# Shaping a minibinder against 7,8-dihydroneopterin aldolase

A tyrosine presented on a loop is the most distinctive residue of this site on 7,8-dihydroneopterin aldolase from Actinomycetota. Beside it lie a strand bearing a tryptophan and a phenylalanine, and a helix with acidic side chains. We follow variants of a 92-residue minibinder, comparing each with the current lead. All structures and binding effects here come from computation, and none has been measured at the bench.

Target sequence: MSDVITLKGIWGFGYHGVFDHEAKNGQDFFVDLEIHLDLSKASVSDDLHDTIDYGALADVVVEEITGERVQLIERLAGRIAERIKQGHPEISKIAVTVHKPKAPISAQASDISVTITR

Starting binder: SAERERLKDLFKQANALIASGKFDAKNPEHRKLFREAGKAAKRFVRENGYQGRYSEEEVLALLDKMIDHPEKLTKEDKRKVRRVFNDLLVQL

A model of the two together, with the target as the first chain:
Amino acid sequence: MSDVITLKGIWGFGYHGVFDHEAKNGQDFFVDLEIHLDLSKASVSDDLHDTIDYGALADVVVEEITGERVQLIERLAGRIAERIKQGHPEISKIAVTVHKPKAPISAQASDISVTITR
Amino acid sequence: SAERERLKDLFKQANALIASGKFDAKNPEHRKLFREAGKAAKRFVRENGYQGRYSEEEVLALLDKMIDHPEKLTKEDKRKVRRVFNDLLVQL
Repeated sequence: MSDVITLKGIWGFGYHGVFDHEAKNGQDFFVDLEIHLDLSKASVSDDLHDTIDYGALADVVVEEITGERVQLIERLAGRIAERIKQGHPEISKIAVTVHKPKAPISAQASDISVTITR
Repeated sequence: SAERERLKDLFKQANALIASGKFDAKNPEHRKLFREAGKAAKRFVRENGYQGRYSEEEVLALLDKMIDHPEKLTKEDKRKVRRVFNDLLVQL
């Protein structure tokens, strides 16, 4: 069992998707991060150097949402997960959930999301 | 407000053009959009400040480049413009 840092609902406006109207008009994306690591030292020391700067994690997420367009939210989630894990080897597991609530599907759904675990 | 909605639409249009990869500094309609969005963003930042990733000084310089010398925007500059406009959309 590991401790966890959770960031929920990191917003950005992006142009990811397979359809031309997505590339032209854009849409809201929301990202959740679930970051597993050992926080036992930080929980005792009260030292910022013993934990991860979650502001910096949020910046990576927003940079990817507003960055170079990809077709699949699976790809977006995978890039976010890879960047964060590569930058923080102390992370034992990361789950990245990308929400695309306005995804253009024929059925009605209140949300569409993908979770990539690494 | 109507002005807030106009700014949101303008910033989204500029971002869409950058995200498409099709910005062409020789295209007068592209330059017009960048000039309009850049000037609106610059005015907004001067009146309200900037709350986001970069320093206000950095943002104003980037917006000036977008307005006056869009042909000199690097790939990195374009990434920063997209982030700035995302931050402004939060601030609006």

Binder helix 1 meets target F13 through K12 and surrounds target Y15 with N15, A16 and A19. On binder helix 4, R82 and N86 hydrogen-bond to the target backbone, while V90 rests against target W11. Salt bridges join binder R53 and R83 to target D59, and binder R79 to target E63.

## Round 1: N15M

The N15M substitution in helix 1 gives a gain in predicted affinity. The asparagine touches only target Y15, whereas methionine reaches both Y15 and F13. Binder R79 also settles against target E63. A flexible, nonpolar chain probably suits these aromatic rings better than a short amide does. This variant becomes the current lead.

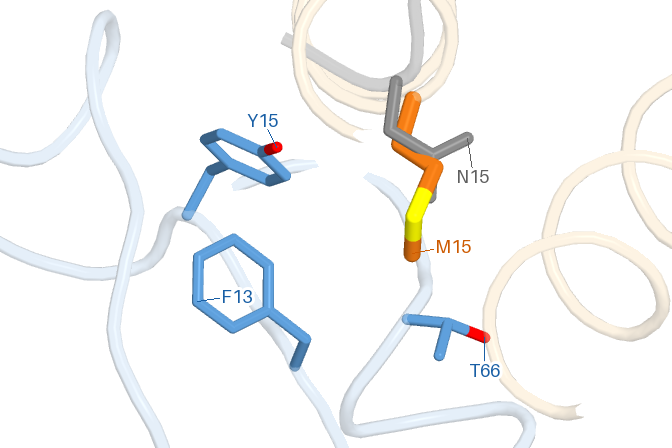
Binder N15M near target F13, Y15 and T66, with the old side chain gray, the new one orange and target residues blue. In every panel, a dashed line is a polar contact in that particular model; the description keeps to bonds found in a majority of the models.

## Round 2: M15W

The M15W variant is predicted to be far less able to bind the target. Where methionine lay against target F13 and Y15, tryptophan leaves the binder with no reliable placement. The rigid indole may be too bulky for the space, and M15 stays.

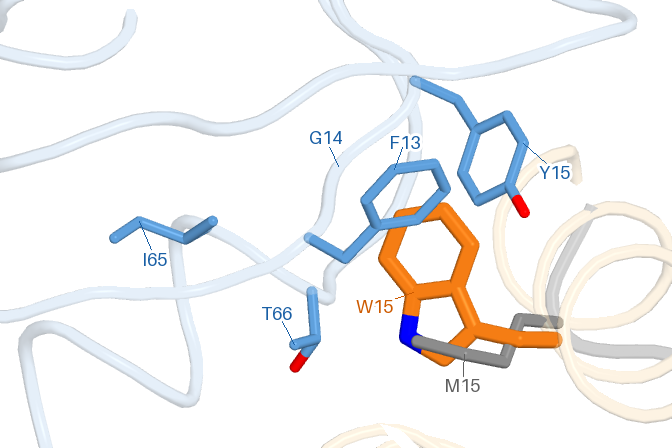
M15W laid onto the earlier design's pose, near target F13, Y15 and T66.

## Round 3: N86W

Introducing N86W into helix 4 sharply lowers the computed affinity. The asparagine sits against target W11 and T66 and hydrogen-bonds to the backbone of F13. With tryptophan, no convincing complex forms, plausibly because a large ring cannot reproduce that close polar fit. The lead keeps N86.

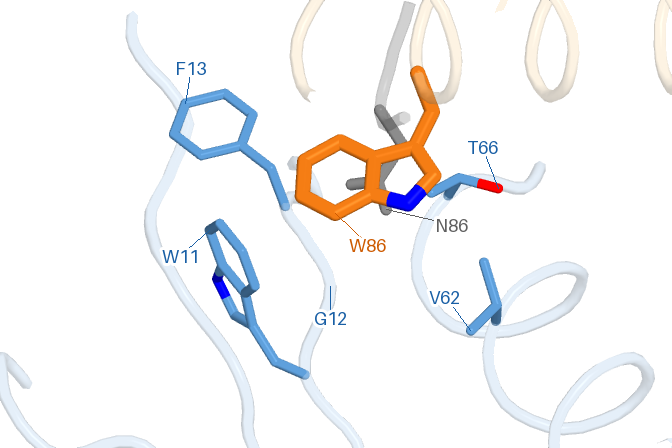
N86W among target W11, F13, V62 and T66.

## Round 4: V90F

For predicted binding, V90F in helix 4 is strongly beneficial. Both side chains contact target W11, but phenylalanine presumably offers the indole a broader surface than valine can. The gain comes even though binder L89 loses its own contact with W11. The current lead now carries M15 and F90.

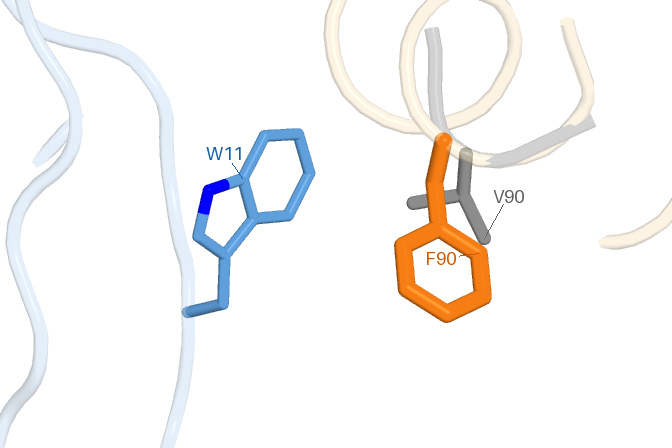
V90F beside target W11.

## Round 5: K12W

The K12W variant's modelled affinity is far lower than the current lead's. This helix 1 lysine leans on target F13 and makes a backbone hydrogen bond to target Y15, and tryptophan keeps only the F13 contact. Binder M15 shifts from target Y15 to F13, binder A19 loses its backbone hydrogen bond with target R69, and binder R82 leaves target G67. The ring seems to unsettle the wider interface, despite added packing between binder R53 and target D59. K12 stays.

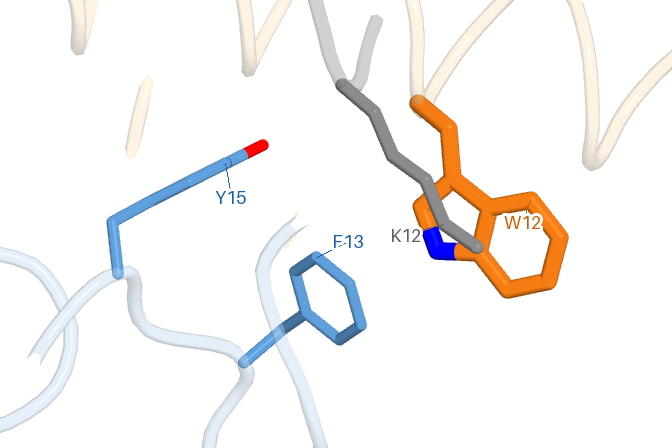
K12W with target F13 and Y15.

## Round 6: R82Y and R83E

Together, R82Y and R83E in helix 4 bring a large loss of predicted affinity. In the lead, R82 lies along target T66 and G67, bonding to the T66 backbone, while R83 pairs with target D59 and touches V62. The variant cannot be placed with confidence and is dropped. Glutamate could well repel D59, but this round cannot separate the two substitutions.

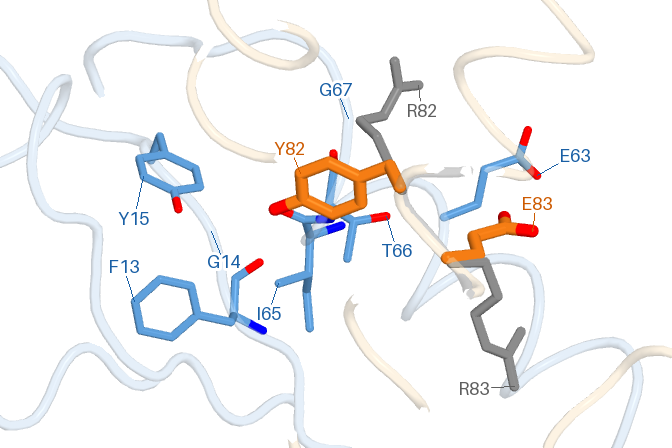
R82Y and R83E laid onto the earlier design's pose, near target Y15, E63, T66 and G67.

## Round 7: S20T and F90Y

With S20T and F90Y, the binder is expected to be better able to bind. In helix 1, serine has no steady partner, whereas threonine meets target A23, perhaps through its extra methyl group. In helix 4, tyrosine preserves the aromatic contact with target W11. Neither change can be credited alone, and both pass into the current lead.

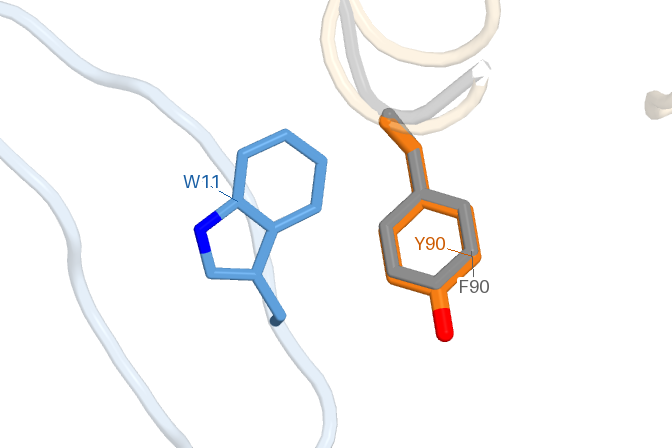
F90Y beside target W11.

## Round 8: R82Y and Y90V

Introducing R82Y with Y90V greatly lowers predicted affinity. The pair removes both the arginine that bonds to the target T66 backbone and the ring that meets target W11, and no dependable binding mode remains. Valine was inferior to an aromatic residue in round 4, so both changes may contribute. Neither is kept.

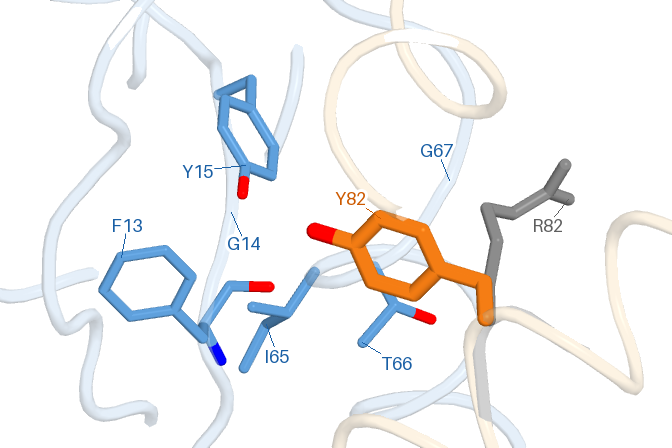
R82Y laid onto the earlier design's pose, near target F13, Y15, T66 and G67.

## Round 9: R82F

As far as computed binding goes, R82F is highly detrimental. Phenylalanine touches target Y15 and T66 but gives up arginine's hydrogen bond to T66 and its contact with G67. In helix 1, M15 gains target F13 and A16 gains a backbone hydrogen bond to target Y15, while A19 and T20 part from target R69 and A23. Nonpolar contact apparently cannot replace what arginine supplies, so R82 stays.

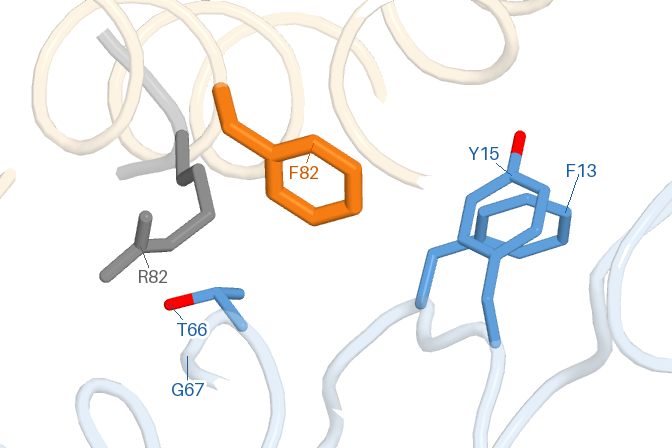
R82F among target F13, Y15, T66 and G67.

## Round 10: R82H

Compared with the current lead, R82H has much lower predicted affinity. Histidine touches target Y15 and T66 and even keeps a hydrogen bond to the T66 backbone, so that bond alone seems insufficient. The target G67 contact disappears, as does the bond from binder A19 to target R69, although binder M15 gains target F13. Arginine's reach or charge probably matters too, and the lead is unchanged.

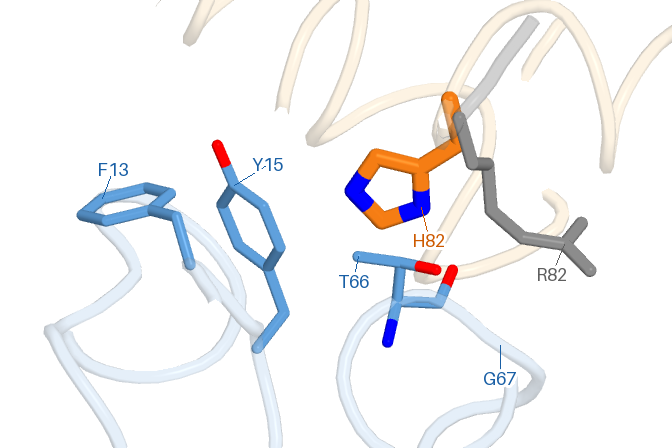
R82H among target F13, Y15, T66 and G67.

## Round 11: R53M and R83K

The combination of R53M and R83K produces a large loss of modelled affinity. Both arginines, one in a loop and one in helix 4, form salt bridges with target D59. Methionine merely rests against that aspartate, and lysine, though still positive, loses the bridge and only grazes target V62. Leaving D59 unpaired is the likely cost, with each substitution's share unknown. Both arginines remain.

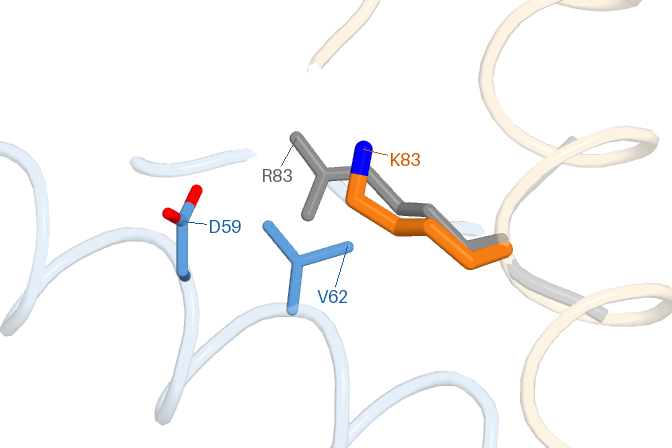
R83K with target D59 and V62.

## Round 12: A16K

A16K in helix 1 is predicted to leave the binder less able to bind. Lysine retains alanine's contact with target Y15 and also reaches target K24, hydrogen-bonding to its backbone. However, binder M15 and A19 both come away from Y15, and A19 loses its bond to target R69. The longer chain seems to gain contacts at its neighbours' expense, and A16 is retained.

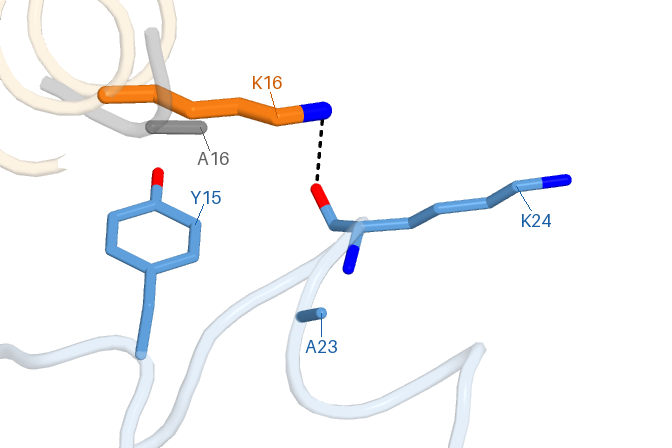
A16K near target Y15, A23 and K24.

## Round 13: R82Y

Introducing R82Y alone steeply lowers the expected affinity. Without the arginine lying along target T66 and G67, the binder finds no well-defined position. This substitution would therefore be enough to account for the losses in rounds 6 and 8, although that does not make its partners harmless. The lead keeps R82.

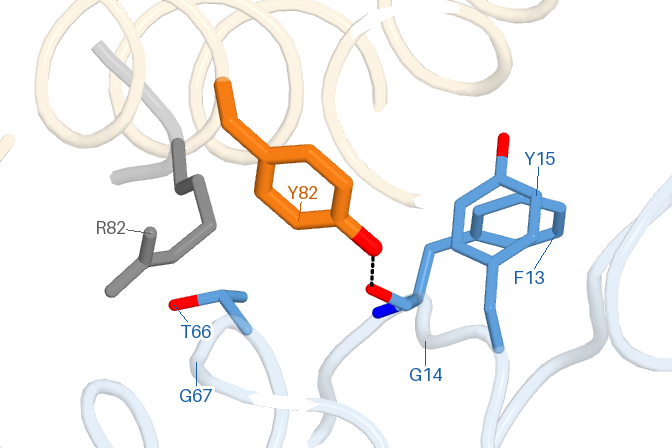
R82Y laid onto the earlier design's pose, beside target F13, Y15, T66 and G67.

## Round 14: M15L

In terms of predicted binding, M15L is detrimental. Leucine still touches target Y15, but farther along helix 1, A19 loses its bond to target R69 and T20 leaves target A23. A branched side chain may seat the helix less comfortably than slender methionine, which stays in the lead.

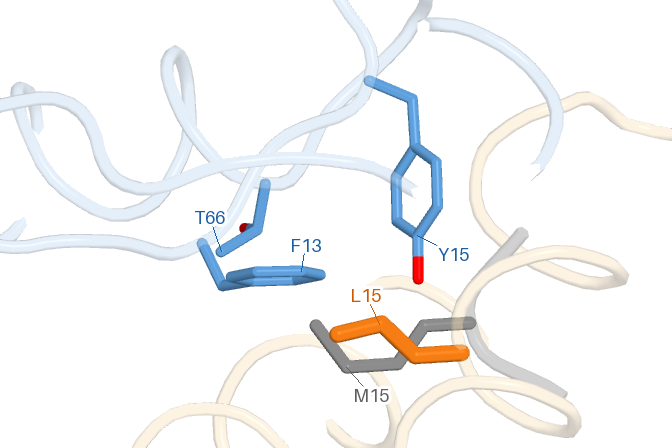
M15L near target F13, Y15 and T66.

## Round 15: A16S

The A16S variant's computed affinity is about the same as the current lead's. Serine keeps alanine's contact with target Y15 and adds a hydrogen bond to the target A23 backbone. That bond may only repay the cost of stripping water from the hydroxyl. With no clear advantage for serine, A16 stays.

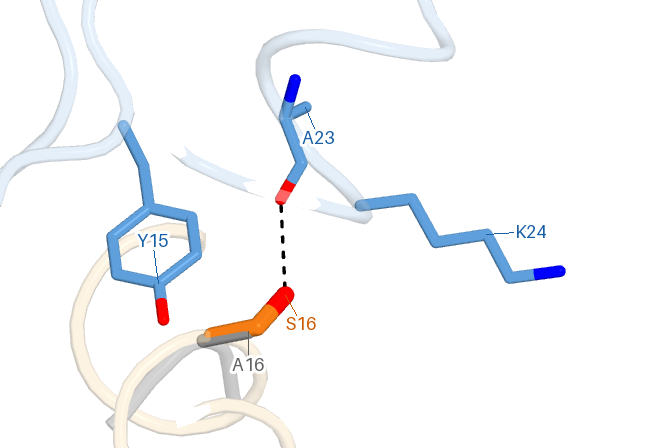
A16S near target Y15, A23 and K24.

## Round 16: K12L and N86S

Pairing K12L with N86S leads to a large drop in predicted affinity. In the lead, K12 engages target F13 and Y15, while N86 touches target W11 and T66 and bonds to the F13 backbone. The variant yields no trustworthy complex and is set aside. Serine may be too short to stand in for asparagine, but neither change is isolated here.

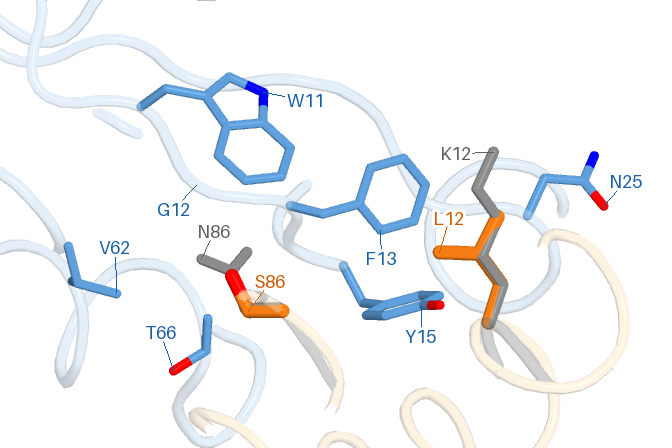
N86S and K12L laid onto the earlier design's pose, near target W11, F13, Y15 and T66.

## Round 17: M15W and A19K

M15W with A19K is expected to leave the binder far less able to bind. Both original residues touch target Y15, and A19 also bonds backbone to backbone with target R69. The variant's placement is too uncertain to assign contacts. Since M15W did similar damage alone, we learn little about A19K, and neither is carried forward.

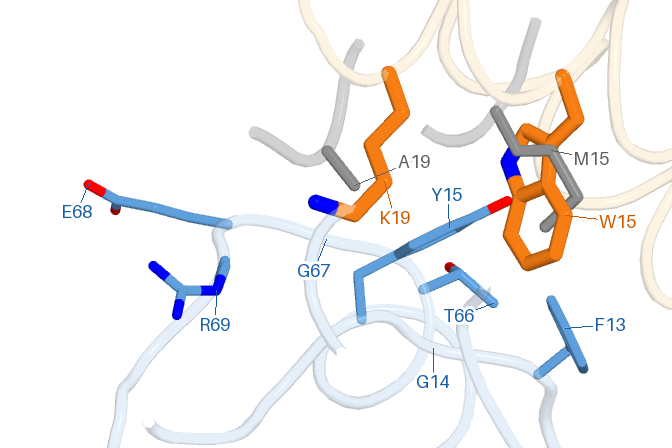
A19K and M15W near target F13, Y15, T66 and R69.

## Round 18: A16V

Introducing A16V lowers the modelled affinity. Valine keeps alanine's contact with target Y15 and adds target K24, but binder A19 and T20 lose their hold on target R69 and A23. As with lysine, extra bulk here appears to disturb the next turn of helix 1. The lead keeps alanine.

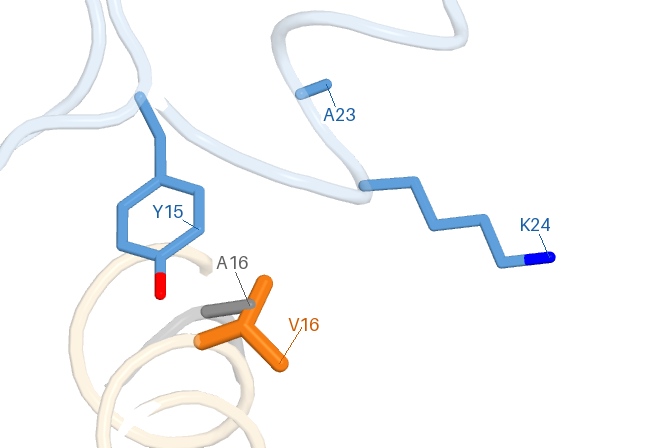
A16V near target Y15, A23 and K24.

## The final design and what the target wants

The best design is the lead from round 7, which carries N15M, S20T and V90Y relative to the start. It is predicted to bind far better than the starting binder, and its interface is modelled with confidence.

Final binder: SAERERLKDLFKQAMALIATGKFDAKNPEHRKLFREAGKAAKRFVRENGYQGRYSEEEVLALLDKMIDHPEKLTKEDKRKVRRVFNDLLYQL

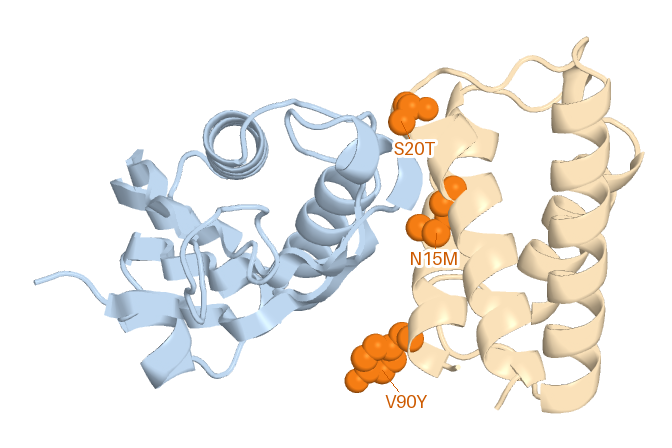
The whole final complex, with the target pale blue, the binder pale orange and side chains that differ from the start as orange spheres.

On binder helix 1, the predictions favor a close fit around target Y15 and F13: lysine at 12, flexible methionine at 15, and small alanine or serine at 16. Several poorer variants lose the backbone bond between binder A19 and target R69, so it looks worth preserving. Threonine at 20 reaches target A23, though its benefit is never tested alone.

On helix 4, they favor an aromatic ring at 90 against target W11, asparagine at 86 for the target F13 backbone, and arginine at 82 along target T66 and G67. Binder arginines 53 and 83 complement target D59, and the unvaried R79 pairs with target E63.

The predictions argue against tryptophan at binder positions 12, 15 or 86, aromatic replacements at 82, and giving up both salt bridges to target D59. Leucine at 15 and valine or lysine at 16 carry smaller predicted costs. On this surface, an added contact seems to help only when the surrounding fit survives.